The nanobody in these designs covers a patch of a zinc uptake regulator from an unclassified Candidatus Tokpelaia. The patch combines helical surface with loops, including the start of the chain.

Target sequence: MKLTSKQDSVLSLLLQEKKTLSAYTILERLRHQGFRAPLQVYRVLDKLIELGLVHRLESMNSFIACSYPQFENHTLIAFTICKHCENITEFHNKILNEELNKYMQTIHFQEEGTKLEIRGTCALCQKRQVIS

Starting nanobody: QVQLQESGGGLVQPGGSLRLSCAASGRIVDVLASSWFRQAPGKEREFVATAYWIGGRTFYADSVQGRFTVSRDNAKNTVYLQMNSLKPEDTAVYYCAIRALLDDDTAKNYWGQGTQVTVSS

Predicted starting complex, target first:
Amino acid sequence: MKLTSKQDSVLSLLLQEKKTLSAYTILERLRHQGFRAPLQVYRVLDKLIELGLVHRLESMNSFIACSYPQFENHTLIAFTICKHCENITEFHNKILNEELNKYMQTIHFQEEGTKLEIRGTCALCQKRQVIS
Amino acid sequence: QVQLQESGGGLVQPGGSLRLSCAASGRIVDVLASSWFRQAPGKEREFVATAYWIGGRTFYADSVQGRFTVSRDNAKNTVYLQMNSLKPEDTAVYYCAIRALLDDDTAKNYWGQGTQVTVSS
């Protein structure tokens, strides 16, 4: 009924790391908790994604814990990804979501969900760009 | 069917403290995560805090970091928001939200009705 021990272990690892991890990295870190093969990790990740606790980042083929569960219906799931330090920030913007929905209506497209991955340079890495 | 009831709001002087409660009732197998949001008059609802009860991680908005703390009574489906060092800008209706695991192995989101917090000298 509650989360299984393996589900708890994977979610806890992702929350602790505060960054994306691949299924293979998760397997490596959790071998002592009864994980033997990548398929076991993928099964756990699939369930955690179904429960809305984990996101898959398609561009990185990796996984991250949600910053907070989706509490509003049909919200845009969006991430910034720093190409220098790989810091990842999940964000939710109601106005952006509404404008996207308006555009979908104008082209008569029935949207069933949207993920947005934005690559760029974070504020810290911009500051580190020292002028020589 | 799940119902949330917030309580603990009220009027408090700047620098004071309040503790908000969010009690969940209904067919809940577990509370997977809890969040607090607030909405001041004429403003959009904004995020305050989230806790994941599995893994024990919390997240706070910058405006409340170090002043607010989320906690849970493990023997009950009750979540708390401890608010210290309150400021007039903390005046808002505070909403509890949870992601609940249900007995059909699905998860759903639920919102409370809100409790008023007023910080005024």

All structures and binding effects here come from computation, not experiment. Numbering runs sequentially along each chain, without an antibody scheme. Mutations are always in the binder, and each design is compared with the reference, the best so far, initially the starting nanobody.

## Aromatics in CDR2

What do p.Asp30Gln, p.Ile54Trp and p.Gly55Tyr do? Ile54 rests against the target's Leu3, Asp8 and Leu11, while Asp30 grazes Lys2 and Gly55 grazes Ser12.

The combination is computed to be neutral, so the reference stays. Both new rings reach the target's Leu15, but the binder's Tyr52 loses it, so gains and losses may cancel.

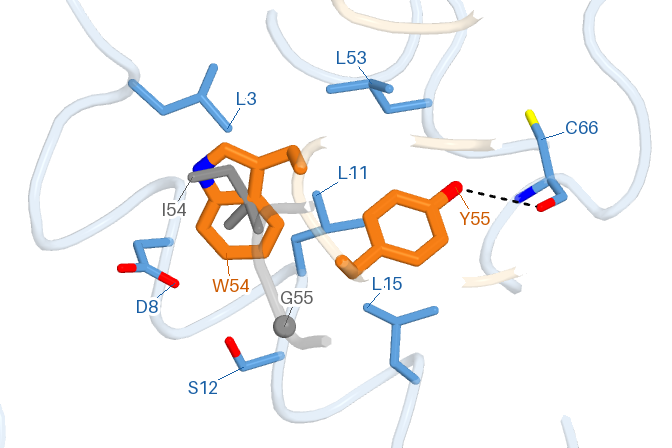
p.Ile54Trp and p.Gly55Tyr near target Leu11 and Leu15, with old side chains gray, new ones orange and target residues blue. Dashes in these pictures mark polar contacts in a single prediction; the text goes by what most predictions agree on, which may be fewer bonds.

## Histidine at 52

How does p.Tyr52His fare with p.Ala107Val? Tyr52 lies against the target's Leu15, Leu53 and Cys66 and hydrogen-bonds to the Cys66 backbone. Ala107 touches target Leu51.

The pair is computed to be unfavorable, with no reliable binding geometry. Histidine may be too short to replace tyrosine, though valine could also contribute.

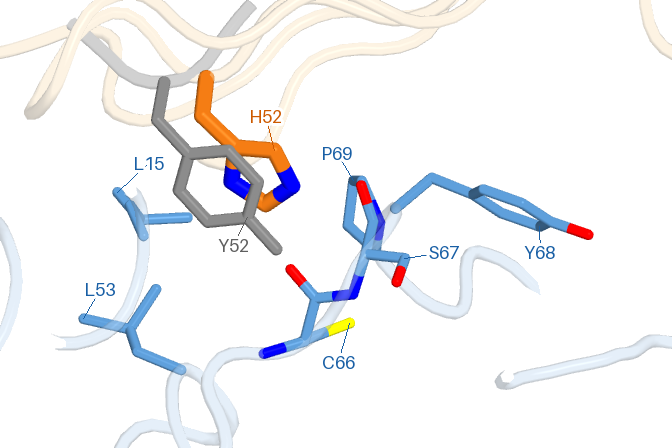
p.Tyr52His beside target Leu15, Leu53 and Cys66.

## Three polar replacements or trims

What follows from p.Ile54Ser, p.Asp105Gly and p.Asn109Gln? Ile54 covers the target's Leu3, Asp8 and Leu11, Asp105 forms a salt bridge with Lys47, and Asn109 meets Phe71 and hydrogen-bonds to the Gln70 backbone.

Together they are computed to be unfavorable. The binder's placement becomes uncertain, and no single mutation can be blamed.

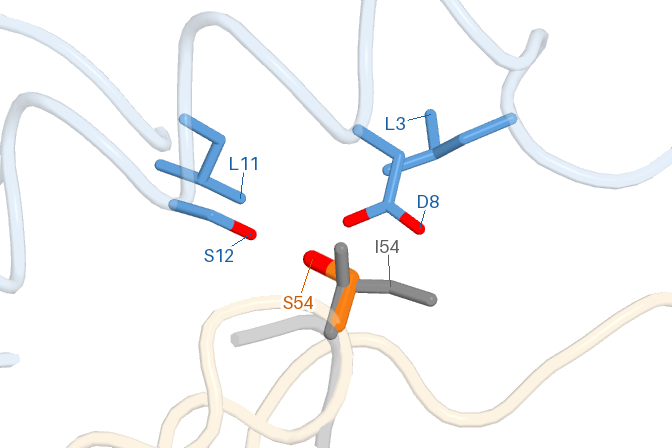
p.Ile54Ser, laid onto the earlier design's pose, near target Leu3, Asp8 and Leu11.

## Phenylalanine at 52

What about p.Tyr52Phe with p.Asn109Lys? Both original residues hydrogen-bond to target backbone, Tyr52 at Cys66 and Asn109 at Gln70.

This design is also computed to be unfavorable, and its pose is unresolved. Phenylalanine keeps the ring but lacks the hydroxyl, so a lost hydrogen bond is plausible, as is a poor fit for lysine.

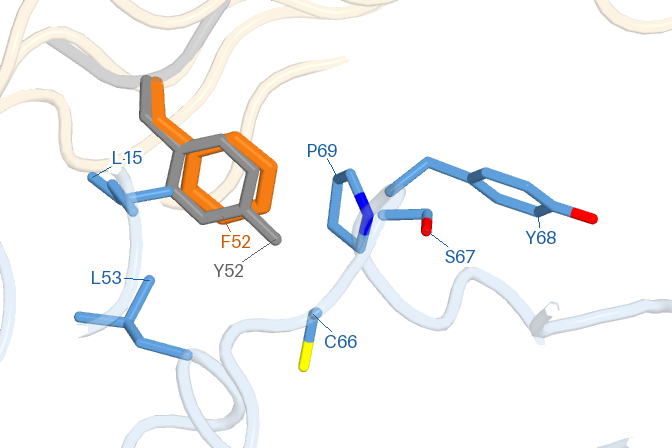
p.Tyr52Phe near target Leu53 and Cys66.

## Positions 59 and 101

How do p.Phe59Ile and p.Leu101His change things? Phe59 leans on the target's Leu15, and Leu101 brushes Met1, Lys2 and Leu51.

The computed effect is unfavorable. With no dependable pose, there are no new contacts to explain it.

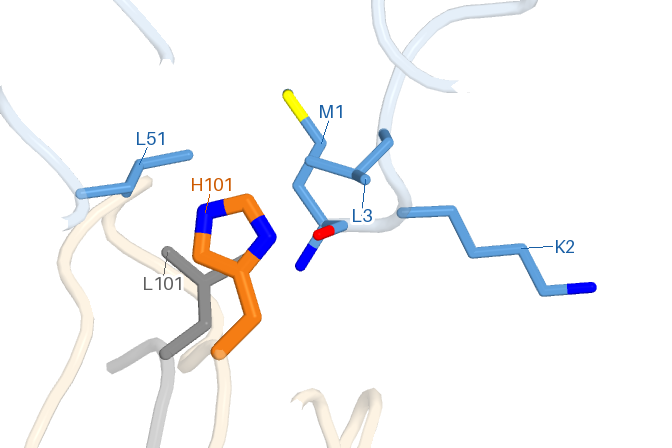
p.Leu101His near target Met1, Lys2 and Leu51.

## Branching in CDR3

Do p.Ile98Thr and p.Leu101Ile matter? Ile98 only skims the target's Phe71, and Leu101 sits loosely by Met1, Lys2 and Leu51.

They are computed to make little difference, and are not kept. Ile101 settles against target Leu3 and Thr98 grazes Gln70, apparently just exchanging peripheral contacts.

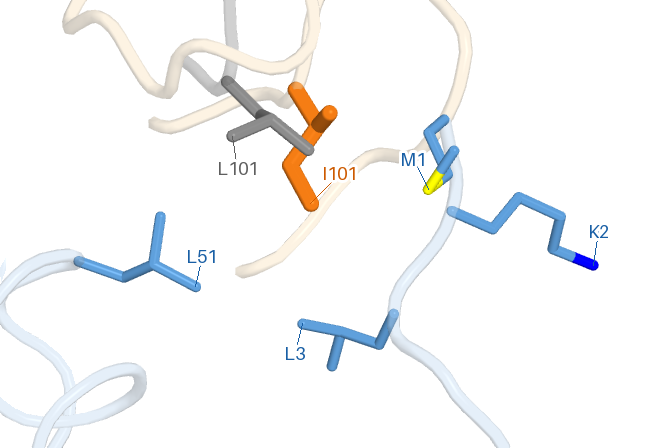
p.Leu101Ile beside target Met1, Lys2 and Leu3.

## A ring, a proline and a charge

What happens with p.Thr50Phe, p.Gly55Pro and p.Asn109Lys? Thr50 contacts the target's Tyr68, Gly55 lies near Ser12, and Asn109 engages Gln70 and Phe71.

The trio is computed to be strongly unfavorable and yields no trustworthy pose. Phenylalanine could crowd the interface, proline could distort CDR2, and lysine again accompanies a setback.

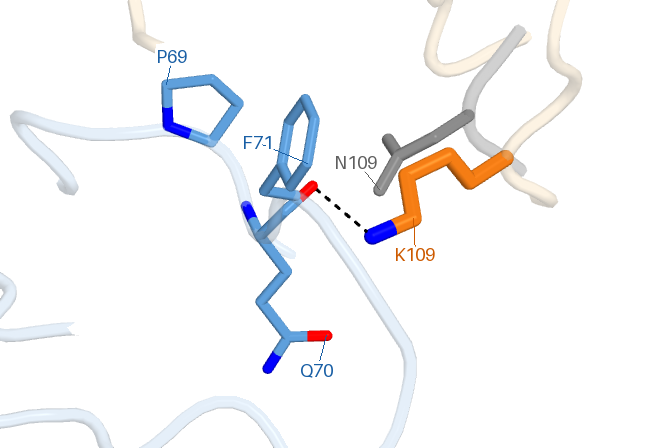
p.Asn109Lys next to target Gln70 and Phe71.

## Resizing three side chains

Where do p.Ala33Leu, p.Ile54Thr and p.Phe59Val lead? Ala33 touches the target's Pro69, Ile54 meets Leu3, Asp8 and Leu11, and Phe59 meets Leu15.

This set is computed to be favorable and becomes the reference. Leu33 reaches Phe71 as well as Pro69, and Thr54 hydrogen-bonds to Asp8 while staying against Leu11. These gains probably outweigh Val59 letting go of Leu15, though none is tested alone.

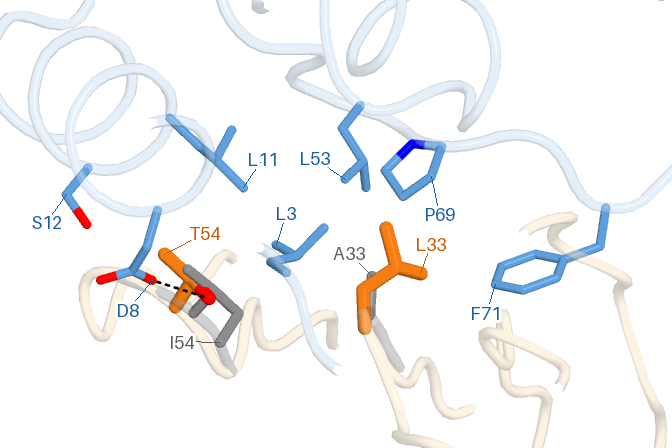
p.Ile54Thr and p.Ala33Leu with target Asp8, Leu11, Pro69 and Phe71.

## Small residues in CDR1 and CDR2

What comes of p.Val29Ala, p.Thr54Ser and p.Gly55Thr? Val29 rests on the target's Met1, Thr54 engages Asp8 and Leu11, and Gly55 skims Ser12 and Leu15.

The result is computed to be unfavorable. Ser54 keeps the Asp8 hydrogen bond but cedes Leu11 to Thr55, and Ala29 loosens from Met1. The binder's Glu44 also loses its salt bridge to target Lys94, leaving several possible causes.

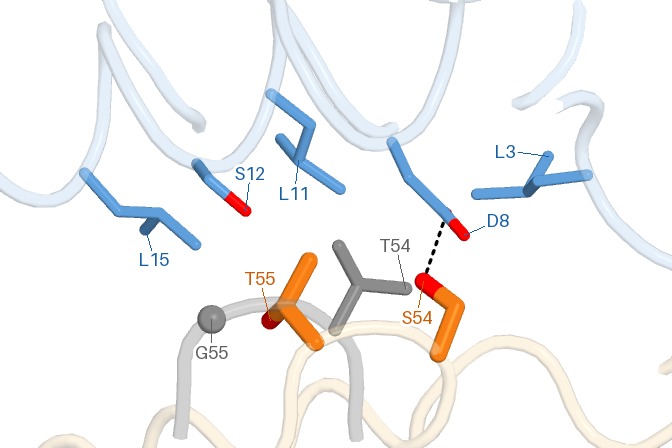
p.Thr54Ser and p.Gly55Thr near target Asp8, Leu11 and Ser12.

## Lysine at 32

How does the interface take p.Leu32Lys, p.Ser35Asn and p.Gly55Ser? Leu32 sits among the target's Leu3, Leu51 and Leu53, Ser35 touches Phe71, and Gly55 is near Ser12 and Leu15.

These mutations are computed to be highly unfavorable, without a settled pose. Burying a charge among leucines is a likely cost, though the other changes may share the blame.

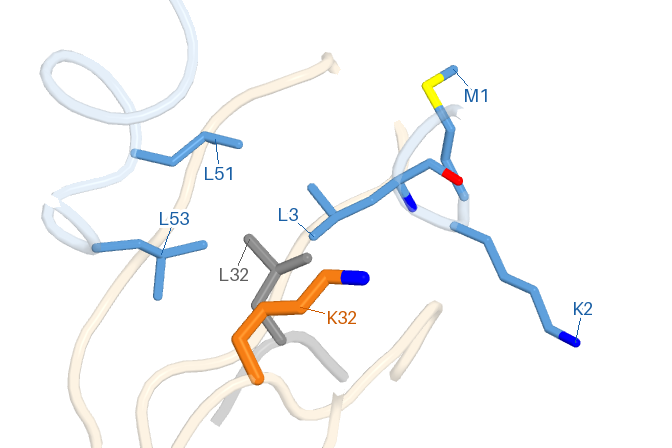
p.Leu32Lys among target Leu3, Leu51 and Leu53.

## Two charges and a ring

What is the effect of p.Arg57Ala, p.Val59Phe and p.Asp105Gly? Arg57 touches the target's Leu15 close to positively charged Lys18, Val59 grazes Ser67 and Tyr68, and Asp105 pairs with Lys47.

The design is computed to be strongly favorable, making it the new reference. Ala57 retains Leu15, the restored Phe59 covers Leu15 and Ser67, and Gly105 keeps a backbone hydrogen bond to Lys47 without the salt bridge. Relief of repulsion from Lys18 and better packing may both contribute.

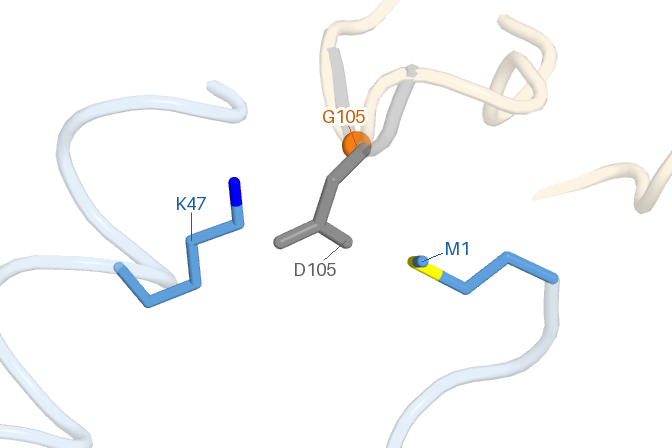
p.Asp105Gly near target Lys47 and Met1.

## Glutamate at 35

How do p.Ser35Glu, p.Ala57Ser and p.Ala107Val compare? Ser35 adjoins the target's Phe71, Ala57 contacts Leu15, and Ala107 brushes Leu51.

They are computed to be very unfavorable, and the pose is undetermined. Like the earlier asparagine, glutamate may be too large and polar beside Phe71, but Val107 has also appeared in a setback before.

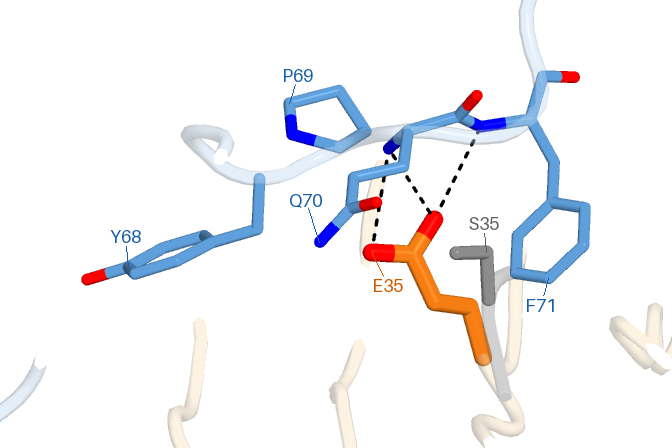
p.Ser35Glu beside target Pro69 and Phe71.

## Moving an acid

What changes with p.Asp30Gly, p.Gly55Ala and p.Asn109Asp? Asp30 lies against the target's Lys2, Gly55 grazes Ser12, and Asn109 touches Phe71.

The net effect is computed to be neutral, leaving the reference in place. Gly30 has no lasting contact, Ala55 meets Ser12, and Asp109 holds Phe71, perhaps because it matches asparagine in shape.

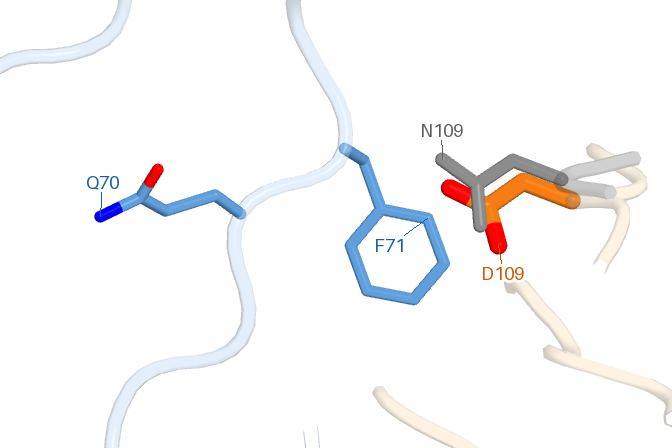
p.Asn109Asp next to target Gln70 and Phe71.

## Neighbors in CDR1

What does p.Val29Asp do alongside p.Asp30Gly? Val29 now only brushes the target's Met1, while Asp30 contacts Lys2.

The pair is computed to be favorable and takes over as the reference. Asp29 makes no persistent contact and Gly30 just skims Met1. The benefit may be indirect: in CDR3, Leu101 gains a backbone hydrogen bond with target Met1, and Arg99 gains contacts with Leu51 and Phe71.

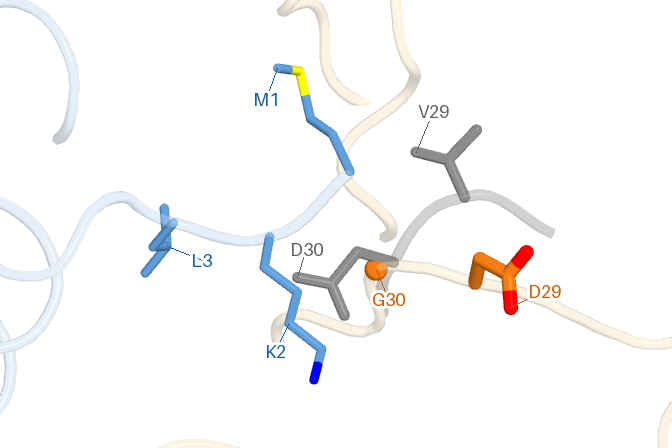
p.Asp30Gly and p.Val29Asp near target Met1 and Lys2.

## Tryptophan at 52

How do p.Tyr52Trp, p.Thr54Ser and p.Leu102Ser play out? Tyr52 spans the target's Leu11, Leu15 and Leu53 and bonds to the Cys66 backbone. Thr54 engages Asp8, Leu11 and Ser12, and Leu102 grazes Met1.

Their effect is computed to be unfavorable. Trp52 keeps the leucines and adds Pro69, and Ser54 adds a hydrogen bond to Ser12, but the Cys66 bond disappears. That loss would fit all three replacements of Tyr52, although none came alone.

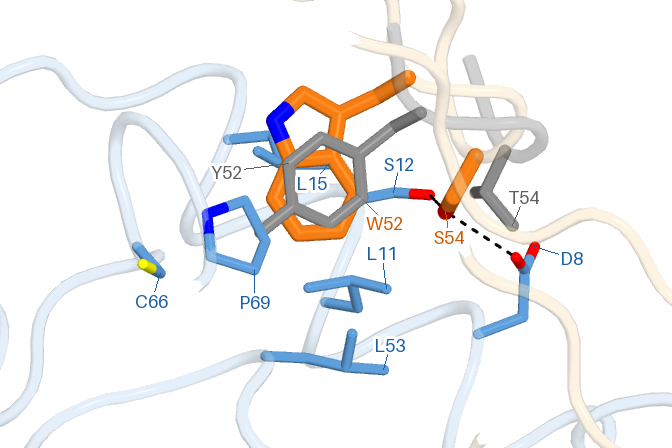
p.Tyr52Trp and p.Thr54Ser with target Asp8, Ser12, Leu15 and Cys66.

## Positions 50 and 105

What do p.Thr50Asp and p.Gly105Trp bring? Thr50 touches the target's Pro69, and the Gly105 backbone hydrogen-bonds to Lys47.

This pairing is computed to be unfavorable. Both contacts survive and Trp105 adds Met1 and Thr4, but binder Glu44 loses its salt bridge to Lys94. Placing a charge against Pro69 may also be costly.

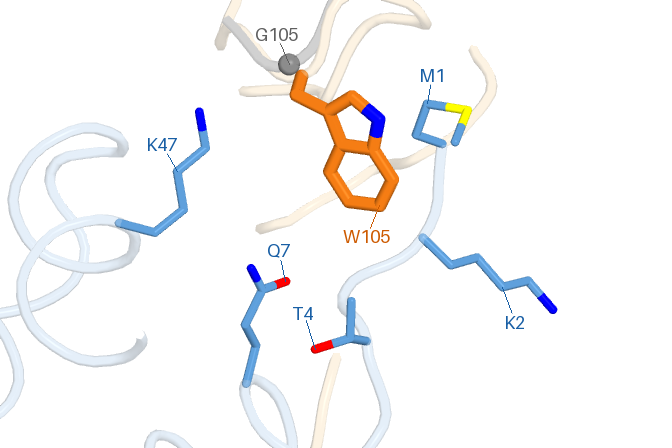
p.Gly105Trp near target Met1, Thr4 and Lys47.

## What this target wants

The best design carries p.Val29Asp, p.Asp30Gly, p.Ala33Leu, p.Ile54Thr, p.Arg57Ala and p.Asp105Gly. Its modelled interface is confident, and it is computed to be far more favorable than the start.

Final nanobody: QVQLQESGGGLVQPGGSLRLSCAASGRIDGVLLSSWFRQAPGKEREFVATAYWTGGATFYADSVQGRFTVSRDNAKNTVYLQMNSLKPEDTAVYYCAIRALLDDGTAKNYWGQGTQVTVSS

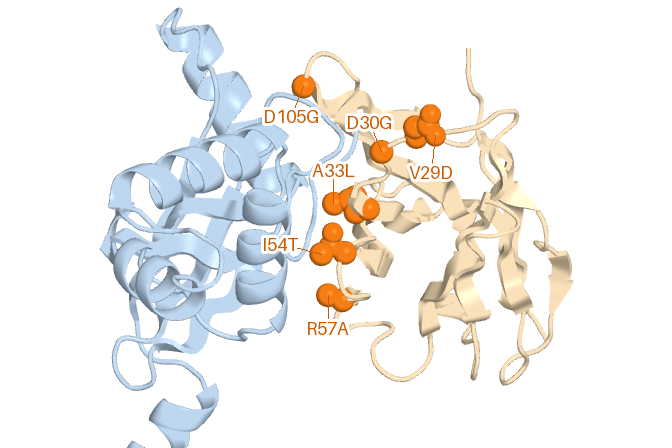
The final complex, with the target pale blue, the binder pale orange and side chains that differ from the start as orange spheres.

The predictions favor nonpolar cover for the target's leucines, supplied by the binder's Leu32, Tyr52, Ala57, Phe59 and Leu101. Target Phe71 is enclosed by Leu33, a small Ser35, Phe37, Ala97, Asn109 and Trp111. Polar anchors complete the interface: Tyr52 to the Cys66 backbone, Thr54 to Asp8, Arg99 to the backbones of Leu51, Gly52 and Gln70, and Glu44 to Lys94. Glycine suffices at 105.

Because mutations came in groups, the warnings are tentative. The predictions argue against replacing Tyr52, a charge at 32, larger polar residues at 35, bulk or charge at 50, serine at 54, valine at 107, longer side chains at 109, and a positive charge at 57 near the target's Lys18.